Designing a minibinder for an Escherichia pilus chaperone

The surface this binder covers on its target, a fimbria/pilus periplasmic chaperone from Escherichia, centres on a long beta strand. Leucine, isoleucine and valine side chains form a hydrophobic ridge along it, and positive charges cluster at one end. The 64-residue binder lays its own second strand alongside. All structures and outcomes here are inferred from computer predictions, not measured.

Target sequence: MIHILSVMNKSEVFVFYYRFYKSIKKICLAGIYILFAFPSISWAGGIALGATRVIYPSDARQISLSVNNSDEHNRYLIQTWIENDAGSKTEDFIVTPPLFVSNPKTENMLRIIYTGEDVPHDRERLYWLNNKAIPSVNKDEIKDNNVLQIAVLARIKLFVRPAGLSEKSADAPSRLTFSRSNGLLKINNASAFYVTLVNMSINDKKLDTAMVPPKSSIMVNLPKGVTVGKLSYQTINDYGANTPVTQVKIN

Starting binder: MILKFKKGDQEEELHLLFYFKDPIYEPAFEFPFAGKIYFIKILAHQDKDGEVTYLVNIDSEPLQ

The two are predicted to dock like this:
């Protein structure tokens, strides 16, 4: 179990936990660096998925997703699994291989197979694909050095999209509507698609990223002191690109 | 240790595991990730009931 206290600068704030089951003795030596200039460990920044989101057509037998290792030297153990929209492991998918070694400068393909029950034909369903890259660690290196191992878990959206929808995903952003109610912004999505809004601001005050499920609404907090104004936002398309900025008056 | 990030449409987590041969004082780490270089400096730690808690400084700059 890892425990994180705080970040002391203005760049970013992260939650960070670290647990040892063994005691750690502390020795303070004035004027002497502890040498972490010798991290001998693979940094997991060399693994990239072939997409930032996955669209699974409901009538597809399977789809593929690439896993690329651009590192010149490091091997990674790759683990992939799918969760439902609540973040729980699901049996609605088979991912093959669920576990493999990615060698330096190689590309591997995942196969993703929907095995769940028939879904509603009128809207997308959300799953999460998790891809964890665990760097290889030499046992001799651990024995003689201070070592930092970094594993990267990428979580991307996986949409099960019904075949035969009469509307196109590219038109879904135009079917968003916005209203204000009791200090909240209501974002309504009349489309059959999940819509993710990014780079949202009102009166130059930023709002967090939001995702609106198909044929539904969400409520988000307005920034303090904002009652009316011009909302500015972008959405994310099927290819992971930002759509052009849209501006809407909120009254 | 788990660092959580949002990157547009996706989420990412860095899972950090430290192996220390000897007691350490102010360890610092640099690593490239997602177009940035991250600088992690451990400022303090506390050991209670077999649980170790760290106070850290995290900074980043563009990878250029």
């Amino acid at each position: 179990m890892i425990h994180i206290l705080s970040v002391m600068n203005k760049s970013e704030v992260f939650v960070f936990y670290y647990r040892f089951y063994k005691s750690i003795k502390k020795i303070c030596l004035a004027g002497i660096y502890i040498l972490f200039a010798f991290p001998s460990i693979s940094w997991a920044g060399g693994i990239a998925l072939g997409a930032t989101r996955v669209i699974y057509p409901s009538d597809a037998r399977q789809i593929s997703l690439s896993v690329n290792n651009s590192d010149e030297h490091n091997r990674y153990l790759i683990q992939t699994w799918i969760e439902n929209d609540a973040g729980s492991k699901t049996e609605d998918f088979i991912v093959t291989p669920p576990l493999f070694v990615s060698n330096p400068k190689t590309e591997n393909m995942l196969r993703i197979i929907y095995t769940g029950e028939d879904v509603p034909h009128d809207r997308e369903r959300l799953y999460w694909l998790n891809n964890k890259a665990i760097p290889s660690v030499n046992k001799d290196e651990i024995k003689d050095n201070n070592v930092l191992q970094i594993a990267v878990l990428a979580r991307i959206k996986l949409f099960v999209r019904p075949a035969g929808l009469s509307e196109k995903s590219a038109d879904a952003p135009s079917r968003l509507t916005f209203s204000r109610s009791n200090g909240l912004l209501k974002i309504n999505n009349a489309s059959a698609f999940y819509v993710t809004l990014v780079n949202m601001s009102i009166n130059d005050k930023k709002l967090d990223t939001a995702m609106v499920p198909p044929k539904s609404s969400i409520m988000v907090n307005l920034p303090k002191g904002v009652t009316v104004g011009k909302l500015s936002y972008q959405t994310i398309n099927d290819y992971g690109a930002n759509t052009p900025v849209t501006q809407v008056k909120i009254n | 240790m788990i660092l959580k990030f949002k990157k547009g449409d996706q989420e990412e987590e860095l899972h950090l595991l430290f192996y220390f041969k000897d007691p350490i004082y102010e360890p610092a780490f640099e690593f490239p990730f997602a177009g940035k270089i991250y600088f992690i400096k451990i400022l303090a730690h506390q050991d209670k009931d077999g649980e170790v808690t760290y106070l850290v400084n995290i900074d980043s700059e563009p990878l250029q």

At the start, binder E11, E13, H15, L17 and Y19 make backbone hydrogen bonds with target R155, L153, A151, Q149 and V147, respectively. Between them, binder L14, L16 and F18 cover the ridge of target V152, I150 and L148. Every edit is to the binder, and each design is compared with the template, the best design so far.

How would binding to the target shift if the binder took on L17F?

Result: It would probably strengthen. This second-strand position keeps its backbone bond to target Q149, and the new ring also rests against that residue. As the binder resettles, its Y19 gains a hydrogen bond to target Q149 and its E11 meets target W128. A flat ring may suit the glutamine better than leucine does. L17F enters the template.

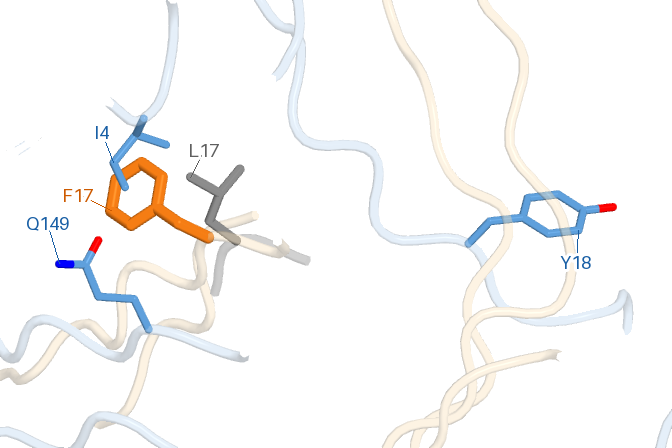
L17F near target I4, Y18 and Q149, with the old side chain gray, the new one orange and target residues blue. Dashes in these pictures mark polar contacts in a single prediction; the discussion ignores those that don't recur across predictions.

What does D9S+Y54P do to affinity for the target?

Result: It sharply reduces predicted affinity, and the binder can no longer be placed reliably. In the template, binder loop residue D9 forms salt bridges with target R53 and K157, which serine cannot make. Binder Y54 has no lasting contact, but proline could disrupt the fifth strand, where it sits. Either edit might be responsible.

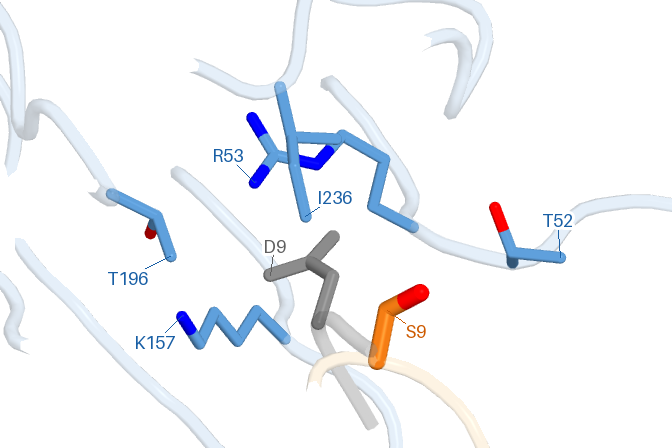
D9S, overlaid on the template's pose, near target R53, K157 and I236.

What change in predicted affinity follows from F18K+E26D?

Result: Predicted affinity falls steeply, leaving no trustworthy bound arrangement. Binder F18 had covered target L148, so lysine would bring a charge to the hydrophobic ridge. Aspartate also shortens binder loop residue E26, which had touched target I32. The two effects cannot be separated.

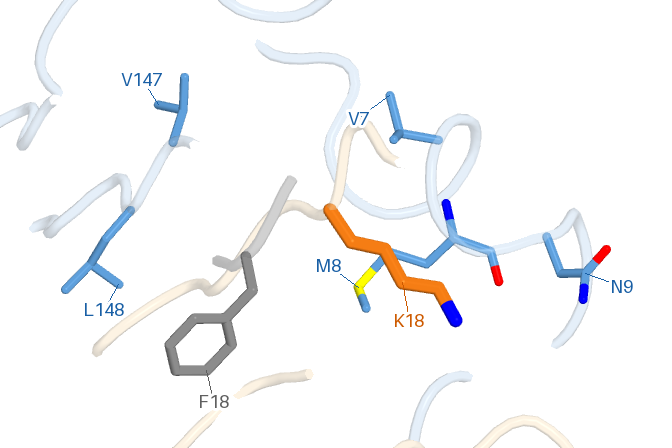
F18K, overlaid on the template's pose, near target M8, V147 and L148.

In which direction, if any, does binding move with E11L+H15F?

Result: Downward, in the prediction, and the binder's placement becomes uncertain. Binder E11 had a salt bridge with target R155, and binder H15 a hydrogen bond with target K132. Neither replacement can supply these polar interactions, which may explain the loss.

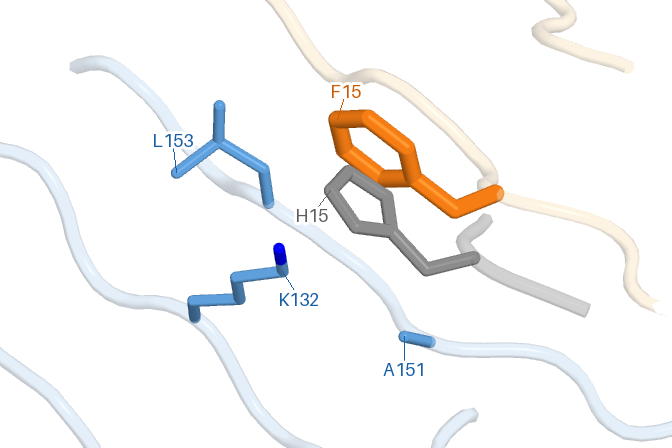
H15F beside target K132, A151 and L153.

Should L16F be considered a gain-of-binding edit?

Result: No, it is predicted to lose binding. Leucine at this second-strand position touches target L148, while phenylalanine reaches target I150 as well. However, the binder moves and its F29 leaves target V147, suggesting that the extra bulk disturbs nearby packing.

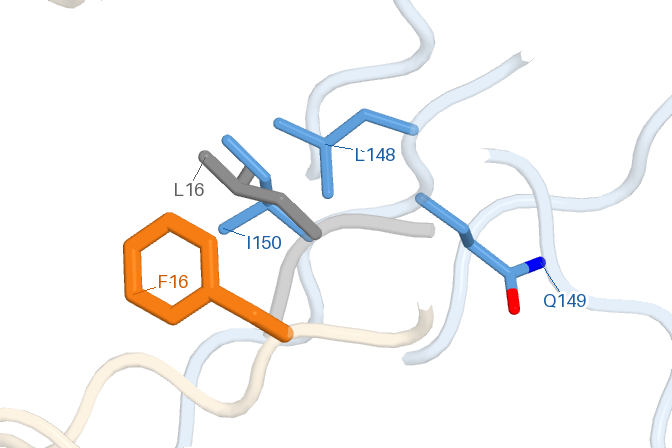
L16F beside target L148, Q149 and I150.

How would binding respond to H15I?

Result: It would likely weaken, according to the prediction. Isoleucine keeps the backbone bond to target A151 and still lies against target K132, but it cannot hydrogen bond to the lysine as histidine does. A polar group seems useful here.

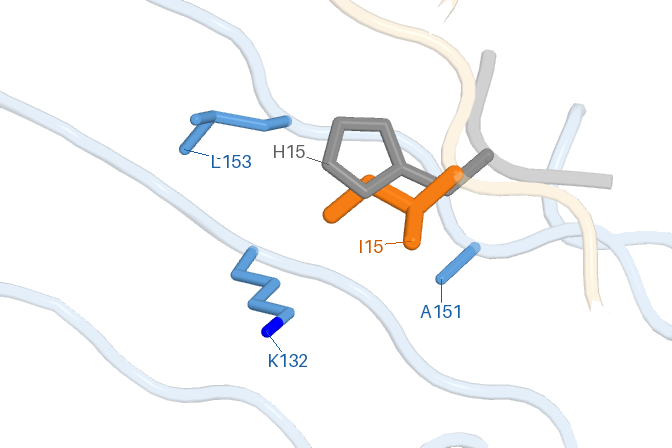
H15I beside target K132, A151 and L153.

What does E11Q+A28T do to affinity?

Result: It raises predicted affinity greatly. Binder Q11 gives up the salt bridge with target R155, yet keeps the backbone bond and still lies against target W128 and R155, so the negative charge appears dispensable. In the third strand, binder A28 had grazed target P39, and T28 finds no regular partner. Elsewhere, binder F20 settles onto target V147 and L148, and binder D22 gains a backbone hydrogen bond to target N146. Neither edit can be credited alone, and both enter the template.

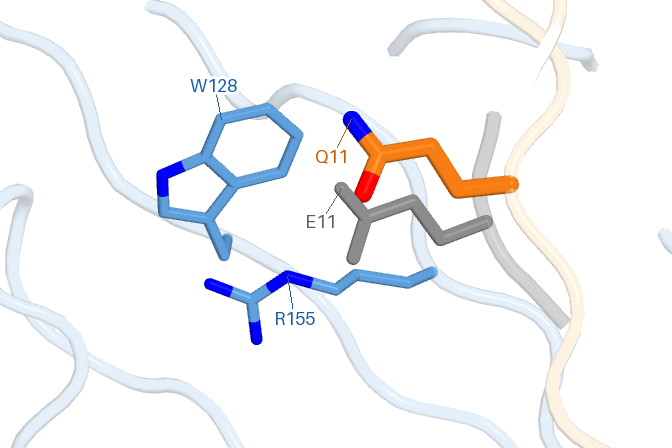
E11Q beside target W128 and R155.

How does predicted affinity change with H15F+Y19K?

Result: It falls a long way, and the binder adopts a different pose. Binder F15 touches target K132, A151 and L153 but lacks histidine's hydrogen bond to the lysine. Binder K19 keeps its backbone bond while losing tyrosine's packing against target I142, V147 and Q149. Either loss could matter.

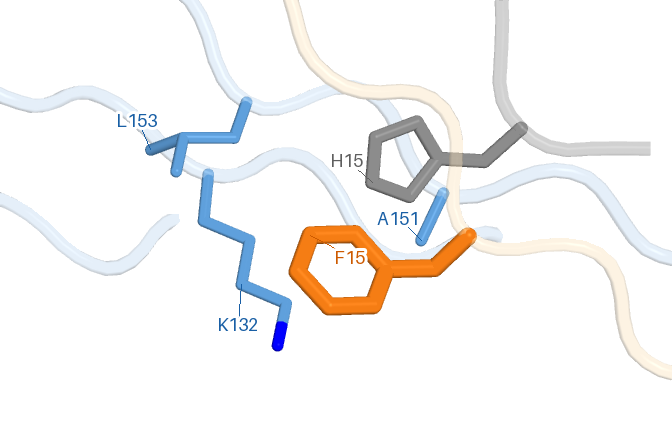
H15F with target K132, A151 and L153 around it.

Which way, if at all, does binding go with F5M+I58V?

Result: Downward, with a large predicted loss. Neither original residue, in the binder's first and fifth strands, holds a consistent target contact. Afterwards binder M5 meets target M8, and binder V58 brushes target F14. These contacts do not explain the drop; the smaller side chains may support the binder's own fold less well.

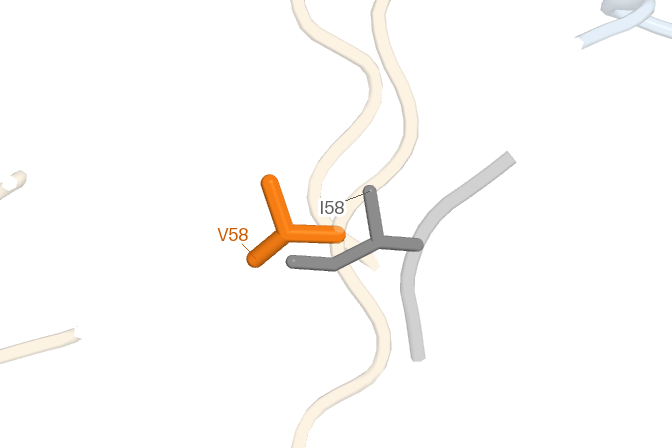
I58V, with the template overlaid on the new pose and no target residue near enough to draw.

Does Y19K on its own count as a gain-of-binding edit?

Result: No, predicted binding is far weaker. The backbone bond to target V147 survives, but the ring's packing against target I142, V147 and Q149 disappears, and binder F20 and F29 lose contacts along the ridge. A flexible, charged lysine seems a poor substitute on this largely nonpolar patch. This edit could by itself account for the decline with H15F+Y19K.

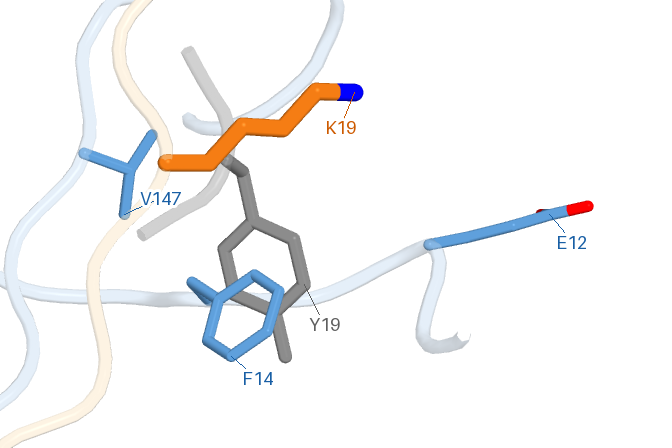
Y19K, with the template overlaid on the new pose, near target E12, F14 and V147.

How would binding shift with L16F, now that the template carries E11Q+A28T?

Result: It is expected to weaken severely. Here leucine touches target I150, and phenylalanine adds target L148. Although some contacts form elsewhere, binder F20 and F29 come away from those same two residues, and binder Y25 leaves target N146. In both templates, the larger side chain appears to displace its neighbours.

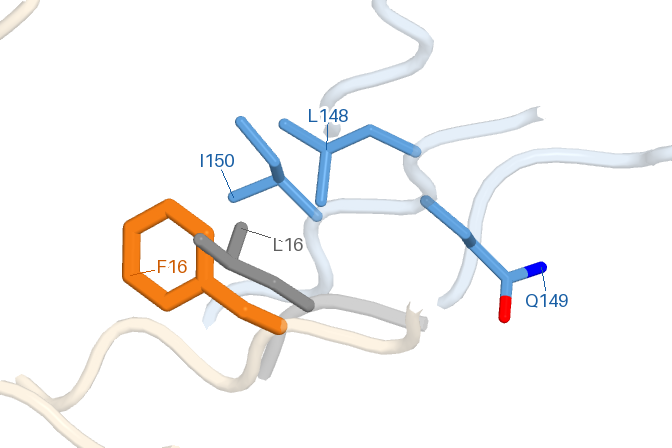
L16F with target L148, Q149 and I150 around it.

What effect does E12R+E30G have on affinity?

Result: It raises predicted affinity. Binder E12 only skimmed the target strand, whereas R12 rests against target A154. In the third strand, binder E30 merely grazed target W43, but G30 forms backbone hydrogen bonds with target S42 and A44. Removing the side chain plausibly lets the backbones approach. Binder K21 also gains a hydrogen bond to the backbone of target D144, though packing against target Q149 is lost. Both edits enter the template.

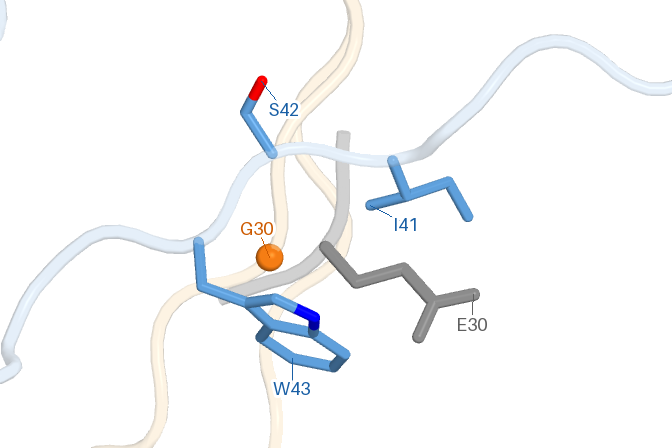
E30G beside target I41, S42 and W43.

What happens to predicted affinity with Q10Y+Y38R?

Result: It drops heavily, and no dependable pose emerges. Neither binder Q10, in the second strand, nor binder Y38, in the fourth, consistently touches the target in the template. The contacts offer no explanation, though an effect on the binder's fold is possible.

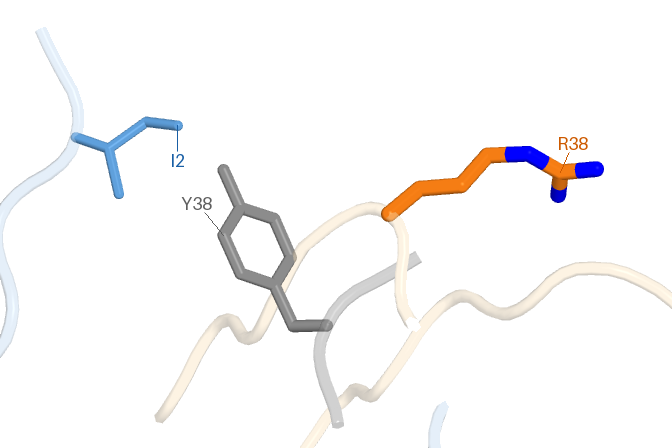
Y38R, overlaid on the template's pose, near target I2.

In which direction, if any, does the reversal G30E move binding?

Result: Downward: modelled binding deteriorates. The backbone bonds to target S42 and A44 vanish, leaving glutamate in glancing contact with target W43. Because binder R12 stays in place, this design isolates position 30 and shows that glycine contributes in its own right, probably by allowing that backbone pairing.

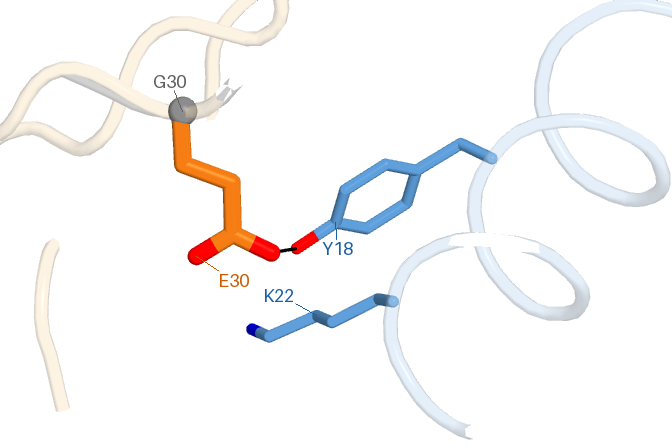
G30E, with the template overlaid on the new pose, near target Y18 and K22.

Should R12L+A44E be considered a gain-of-binding design?

Result: No, it loses predicted binding. Binder R12 lay against target A154, while L12 meets target V152, and binder L16 and K21 lose contacts as the pose adjusts. Binder position 44, in the fourth strand, has no stable target partner as either residue. Arginine may be preferable at position 12, but the accompanying edit leaves that open.

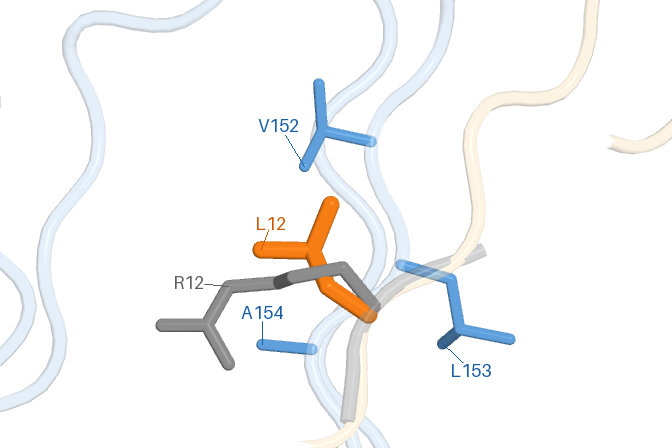
R12L beside target V152, L153 and A154.

How would binding shift if the binder took on K21R+K36F?

Result: It is predicted to stay about the same. Like lysine, arginine in this binder loop hydrogen bonds to the backbone of target D144, touches target N145 and keeps a backbone bond to target N146. Binder position 36, in the fourth strand, makes no persistent contact either way. The template is kept.

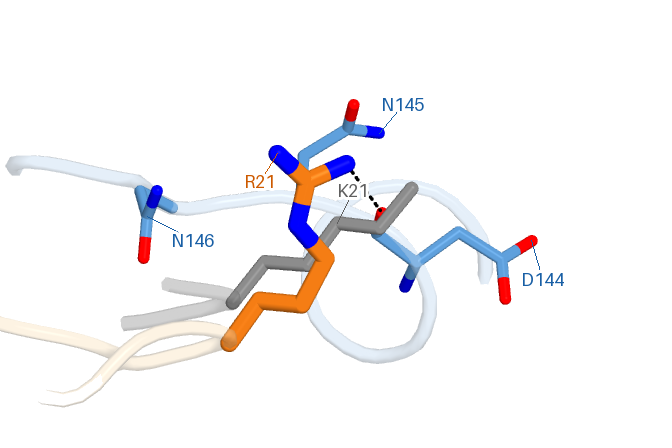
K21R beside target D144, N145 and N146.

What does E13F+Y25T do to affinity?

Result: It greatly reduces predicted affinity, and the binder's position is left unresolved. Binder E13 had paired with and leaned against target L153, while binder loop residue Y25 covered target N146, V147 and L148. Threonine is probably too small to replace that ring, though the bulky phenylalanine could also contribute.

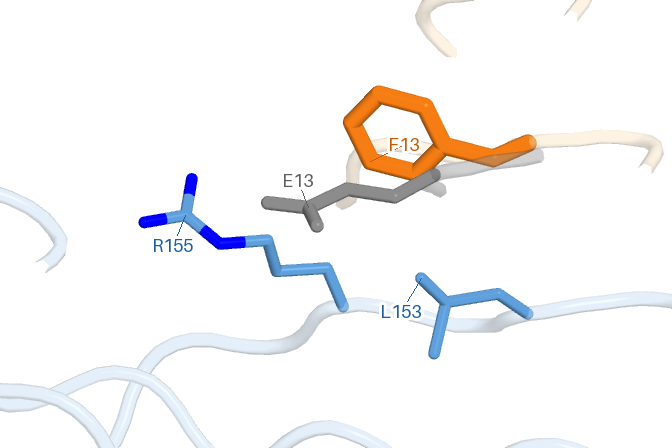
E13F beside target L153 and R155.

The best design overall carries E11Q+E12R+L17F+A28T+E30G. Its interface is modelled with confidence, and it is predicted to bind far better than the starting binder.

Final binder: MILKFKKGDQQRELHLFFYFKDPIYEPTFGFPFAGKIYFIKILAHQDKDGEVTYLVNIDSEPLQ

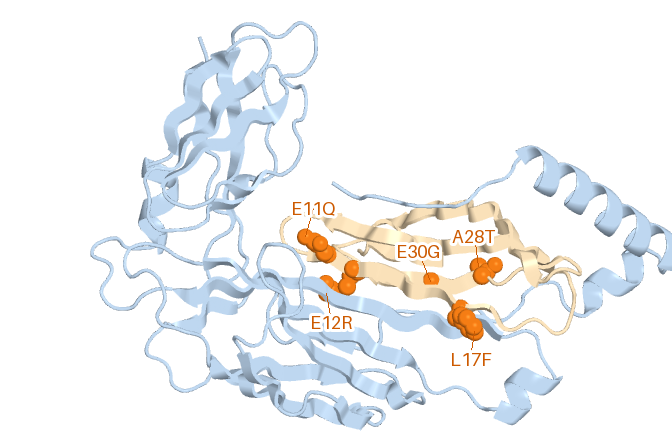
The final complex, with the target pale blue, the binder pale orange and side chains that differ from the start as orange spheres.

For this target, the predictions favor a binder strand paired backbone to backbone with target V147 through R155. Binder L14, L16 and F18, helped by Y25 and F29, cover the hydrophobic ridge, with leucine preferred over phenylalanine at position 16. On the strand's other face, they favor aromatic rings at binder positions 17 and 19, and histidine at 15 beside target K132. Glycine at binder position 30 adds backbone pairing with target S42 and A44.

The evidence from paired edits is less direct. It supports keeping an acidic residue at binder position 9 against target R53 and K157, glutamine at 11, arginine at 12, and either lysine or arginine at 21 near target D144. The predictions argue against lysine in place of the binder's rings at 18 and 19, nonpolar replacements at 15, extra bulk at 16 and glutamate at 30. They also suggest caution with strand residues away from the interface, which may hold the binder in shape.